Designing a minibinder for a TlpA family disulfide reductase

The target is a TlpA family protein disulfide reductase from Calditrichota, a relative of thioredoxin.

Target sequence: MKARLILILLLTCWYFLGPAANSFADWVGTPAPDFSLKTIGNQTQIALKDYRGKAVLLDFWASWCGPCKASLPQLQKLEAEYPGLKVLAVSIDDERKNALEFMKRLNLDLTALYDENKKVAETYRVEAMPSALLIDRQGVVRYTLSGYSEKRLQELKTEIEKLTKNH

The starting design is a helical minibinder of 74 residues: SERERMERFLLQNGFSPFQTRIFIGMLKAQKKDGLSDEEMKENARDFFESVTKSEEVLQAFLRNWGDYMKIFDQ

Modelled complex:
């Protein structure tokens, strides 16, 4: 009895002091939290759940994010290459106009959403920029990506192919 | 710690807690991805221009760059 109680207390203490169990990568294998946001341009309401049946690449960005200048055009190319893929590009800018101007400067046509109060980014535990989650047709997260590099882009493309191919 | 000193500097100069966390996470990811100090400083400039619009604040940050980057060597 006492030894089992001590072991339980030590295990709970370990969990409290252990590595962050709720990191961004821990989304893999779990349902993506639902949300509804407006587009930055015409303020059309978009809900994540409306995209069941497609693979979704959910990307978090901001106009002050230097690497996002390189990553967003690549995500647009991926969307064009894979018809079963939808990209939702969520801006965490403080002002919607800055997000809109950034998209225009880069000549981007992606569906860009505005997370005005940062609640969607907080719910998803976004820790860096750019950050993305690849969500399957049933709404389950299958891959997460933080930062941008050619290696990360190739890994992302491989994962998209797994979700969009009829092999 | 140097991390706490950087966090305090950013918060005192108009960064929200959320922006502070994201900025530090961005520096960590960029360092891990092998960006040069020059590239990382240019990305930091873009961030500071969005938040503070103060060249003096940016230059104060950059003067401590070497010390701040030691956070990510651990």
């Amino acid at each position: 009895m006492k030894a089992r109680l001590i072991l339980i207390l030590l295990l709970t203490c370990w969990y409290f002091l252990g590595p962050a169990a709720n990191s961004f990568a821990d989304w893999v294998g779990t349902p993506a939290p639902d949300f509804s946001l407006k587009t930055i341009g015409n303020q059309t309401q978009i809900a994540l759940k409306d995209y069941r049946g497609k693979a979704v690449l959910l990307d978090f960005w901001a106009s002050w994010c230097g690497p996002c200048k390189a990553s967003l055009p690549q995500l647009q190319k991926l969307e064009a290459e894979y018809p079963g893929l939808k990209v939702l590009a969520v801006s965490i800018d403080d002002e919607r106009k800055n997000a809109l101007e950034f998209m225009k400067r880069l000549n981007l046509d992606l569906t860009a959403l505005y997370d005005e109060n940062k609640k969607v980014a907080e719910t998803y535990r976004v820790e860096a920029m750019p950050s993305a989650l690849l969500i399957d047709r049933q709404g389950v997260v299958r891959y997460t990506l933080s930062g941008y590099s050619e290696k990360r882009l190739q890994e992302l493309k491989t994962e998209i192919e797994k979700l969009t191919k009829n092999h | 710690s140097e991390r706490e000193r950087m966090e305090r500097f950013l918060l005192q100069n108009g960064f929200s807690p959320f922006q502070t966390r994201i900025f530090i996470g961005m520096l960590k990811a960029q360092k891990k991805d092998g960006l040069s100090d020059e590239e990382m400083k240019e990305n930091a400039r873009d961030f500071f221009e969005s938040v503070t619009k103060s060249e003096e604040v940016l230059q104060a940050f950059l003067r401590n760059w070497g010390d701040y980057m030691k956070i990510f060597d651990q």

The site on the target is made mostly of loops. It includes the stretch from Trp64 to Pro67, a patch formed by Ile92, Asp94, Lys118, Ala121 and Glu122, the loop from Val126 to Met129, and Ser146 to Tyr148. The binder faces it with its second and third helices. All structures and binding outcomes described here are computed, not measured.

Each round applies one or more mutations to the reference, meaning the best design so far. Mutations always refer to the binder.

Round 1. Problem: Binder Asn43, in helix 3, rests against target Pro67. What does shortening it with N43S do? Solution: The prediction is essentially unchanged, and the starting design remains the reference. Ser43 only grazes target Trp64, Gly66 and Pro67, while binder Ile22 picks up target Ile92. The asparagine's contact appears to be dispensable.

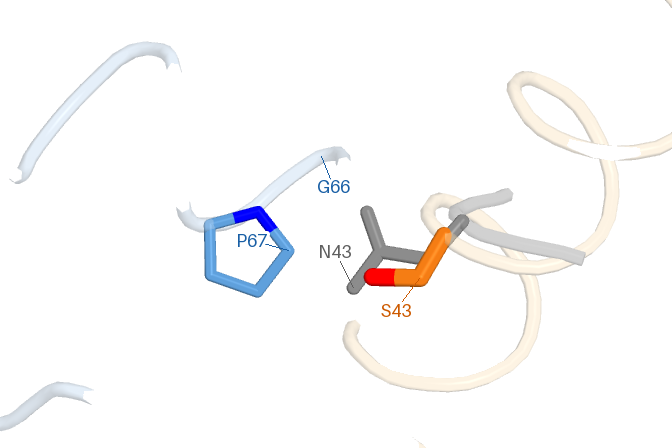
N43S beside target Gly66 and Pro67, with the old side chain in gray, the new one in orange and target residues in blue. Here and below, any dashes link polar atoms that lie close in one sampled model; only those that persist from model to model count as bonds in the text.

Round 2. Problem: In binder helix 2, Gly25 brushes target Glu127 and Ala128, and Lys32 lies near the similarly charged target Arg152. How do G25H and K32Q fare together? Solution: The pair is strongly disfavored by the calculation and is dropped. No reliable bound structure emerges. Removing a repulsion would ordinarily help, so suspicion falls on the ring added at position 25, though this round cannot separate the two.

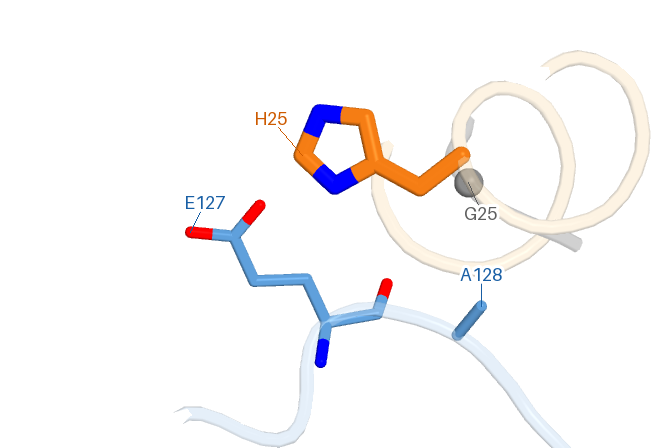
G25H with target Glu127 and Ala128.

Round 3. Problem: Binder Gly25 sits by target Ala128, binder Asp33 forms a salt bridge with target Arg152, and binder Phe47 leans on target Trp64. What follows from G25M, D33N and F47D? Solution: They are predicted to weaken binding greatly, so the reference stands. The binder cannot be placed with confidence. Added bulk at 25, the lost charge at 33 and a carboxylate replacing the ring at 47 are all plausible causes.

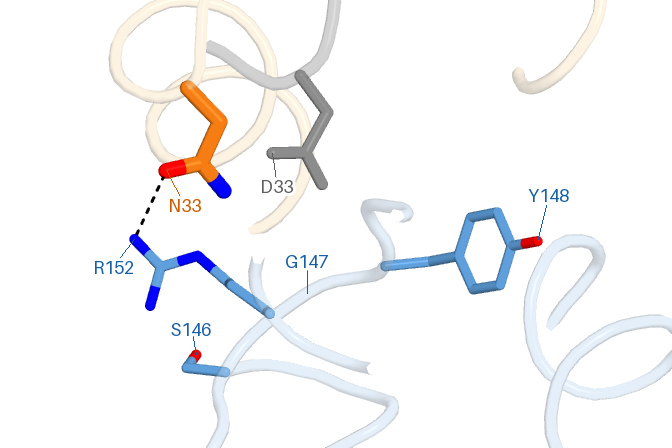
D33N near target Ser146, Gly147, Tyr148 and Arg152.

Round 4. Problem: In helix 2, binder Gln19 hydrogen-bonds to target Asp94, and binder Ile22 contacts target Trp64, Val126, Glu127 and Met129. Do Q19D and I22V help or hurt? Solution: This variant comes out ahead in the prediction and becomes the reference. Asp19 forms a salt bridge with target Lys118, despite lying near the negative Asp94. Val22 keeps Trp64, Val126 and Glu127, and trades Met129 for Ala128. The new ion pair may outweigh the repulsion, and valine may fit more easily, but neither mutation is tested alone here.

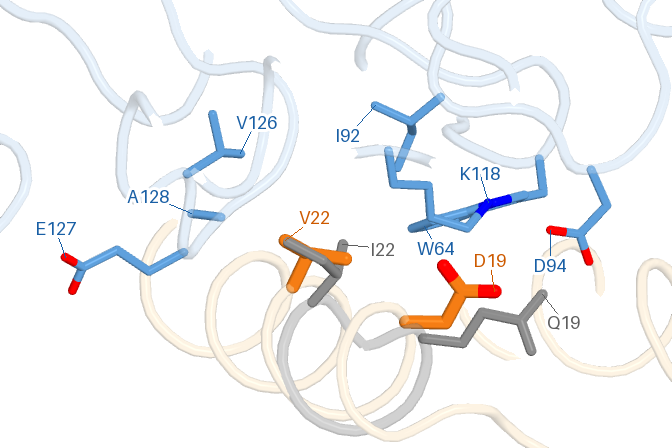
Q19D and I22V among target Trp64, Ile92, Asp94, Lys118 and Val126 to Ala128.

Round 5. Problem: Binder Phe18, in helix 2, covers target Ile92, Lys118, Ala121 and Glu122, while binder Gly25 skims target Glu127 and Ala128. What is the effect of F18S with G25Y? Solution: The combination is expected to reduce affinity sharply and is not kept. The modelled complex is too uncertain to show contacts. Serine probably leaves a nonpolar patch uncovered and tyrosine may crowd the target loop, and either could be enough.

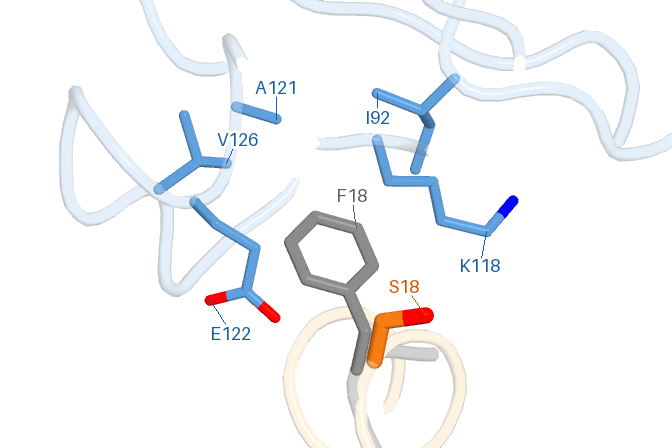
F18S, overlaid on the earlier design's pose, with target Ile92, Lys118, Ala121, Glu122 and Val126.

Round 6. Problem: Binder Phe47, in helix 3, lies against target Trp64. What happens when F47I keeps it hydrophobic but removes the ring? Solution: The mutation comes out behind in the prediction, and Phe47 stays. Ile47 still reaches Trp64, but binder Val22 loses target Glu127 as binder Met26 gains target Ala128. A flat aromatic ring likely matches the tryptophan better than a short branched chain does.

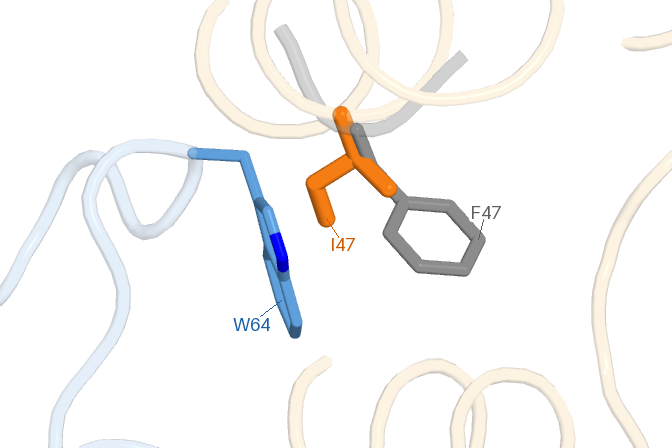
F47I next to target Trp64.

Round 7. Problem: Binder Met26, in helix 2, nestles against target Trp64, Cys65 and Met129. How does the larger side chain of M26W fare? Solution: The calculation disfavors it heavily, leaving the reference as it is. Trp26 retains those partners and adds target Pro67, yet binder Arg21 loses its salt bridge to target Glu122, and binder Val22 loses target Glu127. The rigid ring seems to displace the helix, so that a local gain costs contacts farther along.

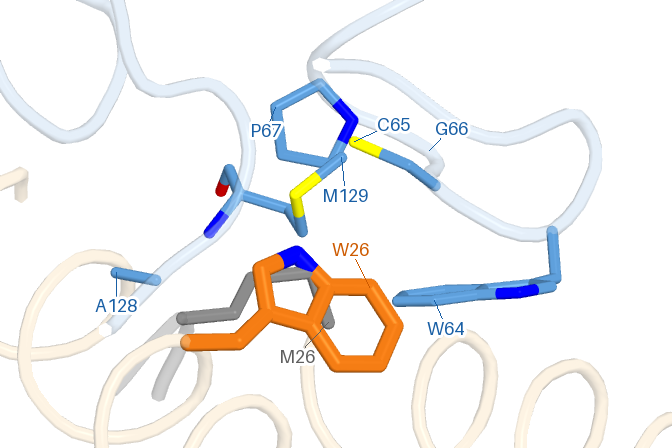
M26W with target Trp64 to Pro67, Ala128 and Met129.

Round 8. Problem: Binder Gly25 makes only glancing contact with target Glu127 and Ala128. What does G25W do on its own? Solution: It is expected to hurt severely and is discarded. No trustworthy binding arrangement is found. Since this is the only mutation, position 25 is responsible. The likely reason is that the helix passes too close to the target loop to admit a large side chain.

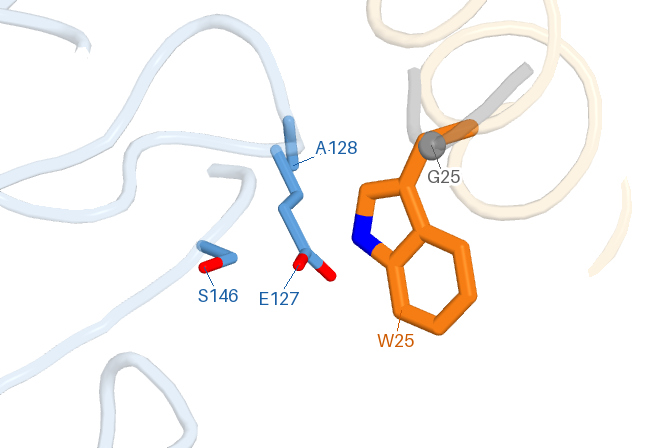
G25W beside target Glu127, Ala128 and Ser146.

Round 9. Problem: Binder Asp19 pairs with target Lys118, binder Met26 contacts target Trp64, Cys65 and Met129, and binder Ser50, in helix 3, also touches Trp64. Where do D19S, M26I and S50Q lead? Solution: Together they are predicted to weaken binding, and none is carried forward. Each new residue contacts Trp64, as does binder Val51. Ile26 exchanges Cys65 for target Ala128, and binder Val22 gains target Ile92. The missing salt bridge at 19 may cost more than the extra packing returns, although the other mutations could share the blame.

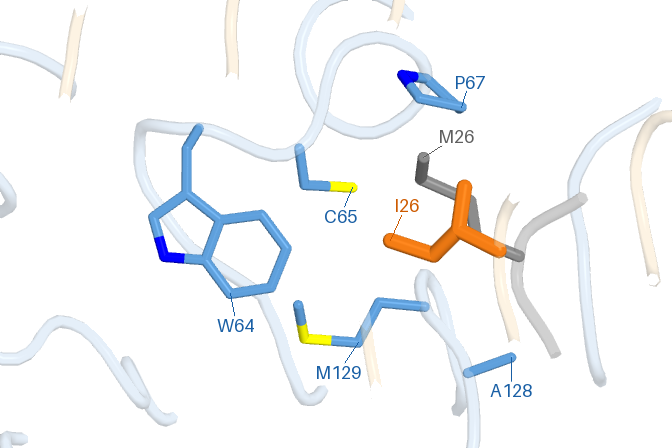
M26I among target Trp64, Cys65, Pro67, Ala128 and Met129.

Round 10. Problem: Binder Gly25 lightly touches target Glu127 and Ala128. How does an aliphatic side chain, G25L, behave there? Solution: It falls far behind in the prediction, so glycine is retained. The calculation cannot settle on a bound structure. With leucine faring like tryptophan, a shortage of space is a likelier explanation than anything particular to aromatic rings.

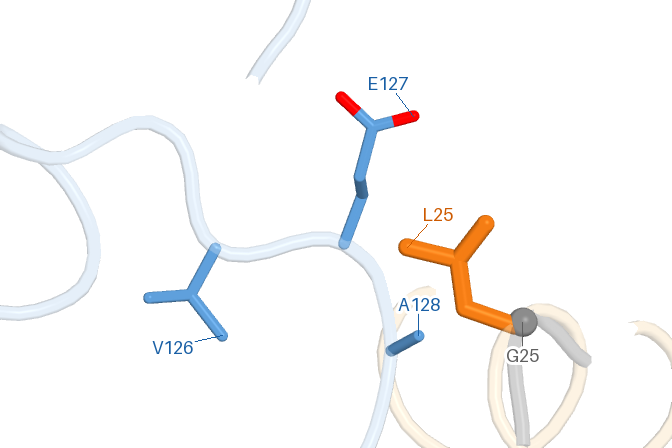
G25L, overlaid on the earlier design's pose, with target Val126, Glu127 and Ala128.

Round 11. Problem: Binder Ala29, a turn farther along helix 2, just reaches target Ser146 and Gly147. What does A29N bring? Solution: It is predicted to strengthen binding and joins the reference. Asn29 hydrogen-bonds to Ser146 and rests on Gly147. Elsewhere, binder Phe18 gains target Val126, and binder Met26 loses target Met129. The amide probably spans a gap to a polar partner that alanine's methyl group cannot bond with.

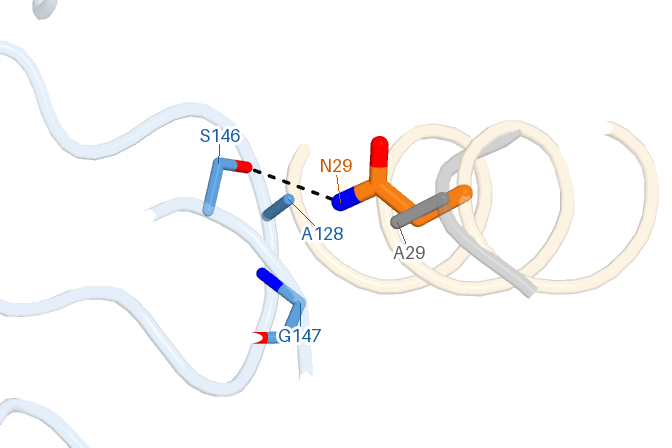
A29N with target Ala128, Ser146 and Gly147.

Round 12. Problem: Binder Asp33 pairs with target Arg152, while binder Asp46 grazes target Trp64 and binder Ser50 sits against it. What results from D33E, D46F and S50W? Solution: The set is expected to reduce affinity, and the reference holds. Glu33 keeps the salt bridge and hydrogen-bonds to target Ser149. Phe46 covers target Trp64, Cys65 and Gly66, and Trp50 meets target Ser63, Trp64 and Asn98. Among other shifts, binder Met26 trades target Cys65 for Met129. The interface looks richer, so the contacts do not readily explain the result.

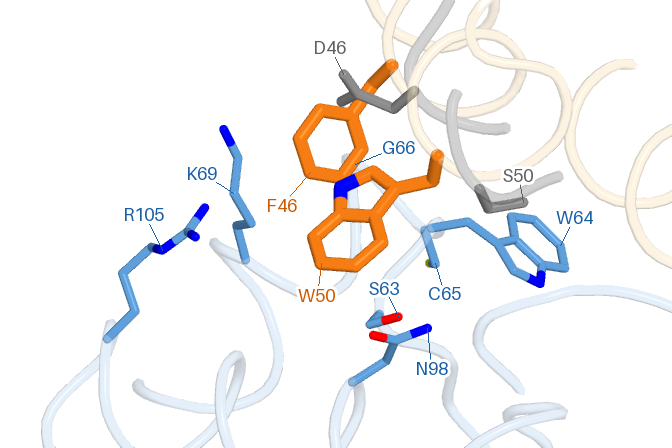
D46F and S50W near target Ser63 to Gly66, Lys69, Asn98 and Arg105.

Round 13. Problem: Binder Val22 fits against target Trp64 and the loop from Val126 to Met129. What difference does the extra carbon of V22L make? Solution: Predicted binding weakens greatly, so valine remains. Leu22 loses Val126, binder Phe18 loses target Ile92 and Val126, and the salt bridge from binder Arg21 to target Glu122 breaks. Leucine's longer reach and different branching probably push its neighbors away from their partners.

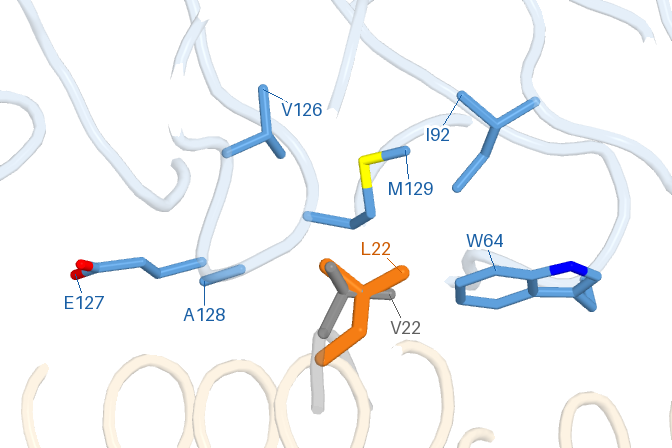
V22L among target Trp64, Ile92 and Val126 to Met129.

Round 14. Problem: Binder Asp19 lies near both the positive Lys118 and the negative Asp94 of the target. What happens when D19Q restores the original glutamine? Solution: The reversal is strongly disfavored by the calculation, and Asp19 is kept. Gln19 has no salt bridge and scarcely reaches Asp94. Binder Phe18 and Val22 both lose target Val126, and Val22 also loses Glu127, although binder Met26 gains target Ala128 and Met129. This isolates the value of aspartate in the current reference and suggests that attraction to Lys118 outweighs the nearby repulsion.

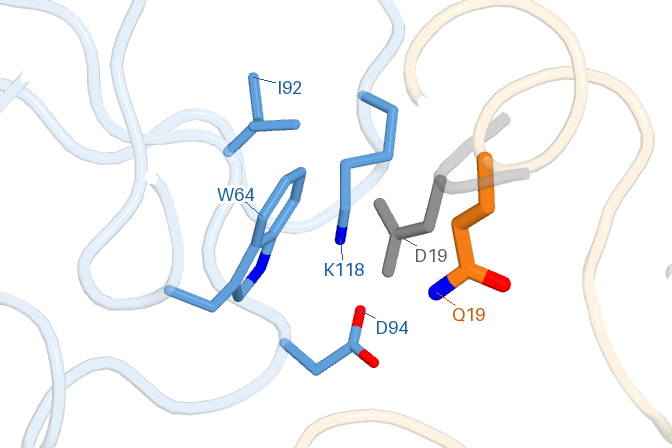
D19Q with target Trp64, Ile92, Asp94 and Lys118.

Round 15. Problem: Binder Phe18 contacts target Ile92, Lys118, Ala121, Glu122 and Val126. Binder Leu35, in a loop, has no lasting target contact, and binder Asn43 now only brushes target Trp64, Gly66 and Pro67. How do F18L, L35V and N43M fare? Solution: They are expected to enhance affinity, and all enter the reference. Leu18 holds the same patch except Val126, Val35 stays out of the interface, and Met43 settles on Pro67. Binder Arg21 adds a hydrogen bond to the backbone of Val126, binder Met26 regains target Met129, and binder Asn29 loses target Gly147. Leucine may make room for Arg21, and methionine may suit the nonpolar proline ring, but the credit cannot be divided.

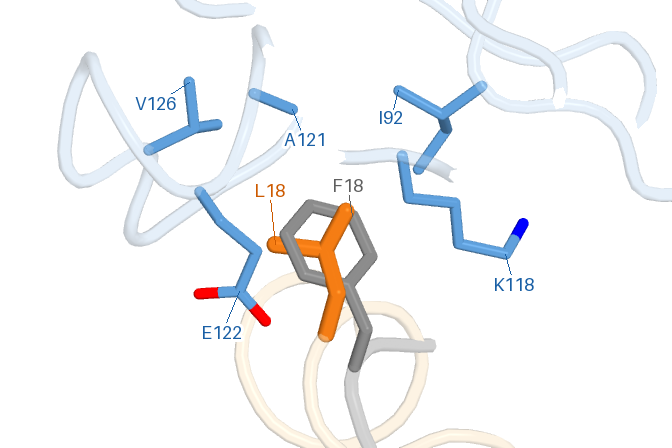
F18L against target Ile92, Lys118, Ala121, Glu122 and Val126.

Round 16. Problem: Binder Thr20, in helix 2, makes no consistent contact with the target, and binder Met43 rests on target Pro67. What do T20V and M43Y change? Solution: The variant comes out about level in the prediction, so the reference is unchanged. Val20 likewise finds no partner, Tyr43 lies on target Gly66 and Pro67, and binder Asp46 gains packing against target Trp64. Position 43 appears to accept side chains of quite different sizes.

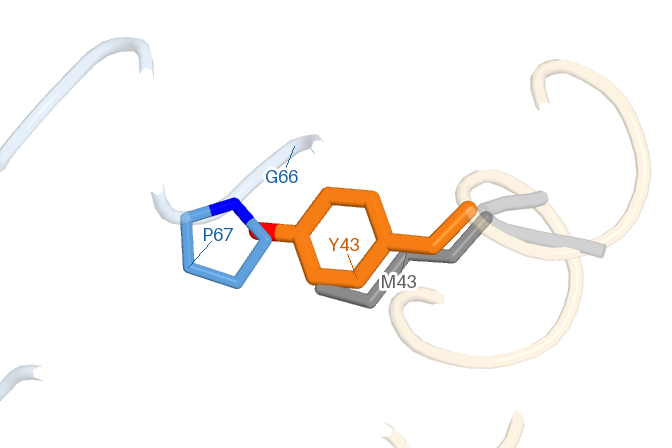
M43Y beside target Gly66 and Pro67.

The best design overall is the reference from round 15, carrying F18L, Q19D, I22V, A29N, L35V and N43M. It comes out far ahead of the start in the prediction, and its interface is modelled with confidence.

Final sequence: SERERMERFLLQNGFSPLDTRVFIGMLKNQKKDGVSDEEMKEMARDFFESVTKSEEVLQAFLRNWGDYMKIFDQ

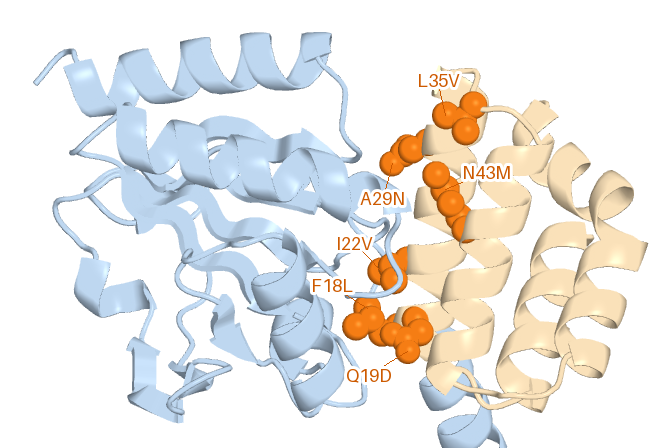
The whole final complex, with the target in pale blue, the binder in pale orange and side chains that differ from the start as orange spheres.

The predictions favor a binder whose helix 2 fits closely against the target with modestly sized hydrophobic side chains. Leucine or phenylalanine at 18 covers the patch around target Ile92, valine at 22 meets target Trp64 and the Val126 to Met129 loop, and a flexible methionine at 26 lies by target Cys65. Binder Phe23, Phe47 and Ser50 also contact Trp64, with the aromatic ring preferred to isoleucine at 47. Binder Gln30 and the tolerant position 43 cover target Pro67.

Around this core, the favored polar residues are Asp19 for target Lys118, Arg21 for target Glu122 and the Val126 backbone, and Asn29 for target Ser146. The calculations argue for keeping glycine at 25, and against leucine at 22, tryptophan at 26 or removing the charge at 19. At this site, extra bulk is not expected to help merely because it adds contacts.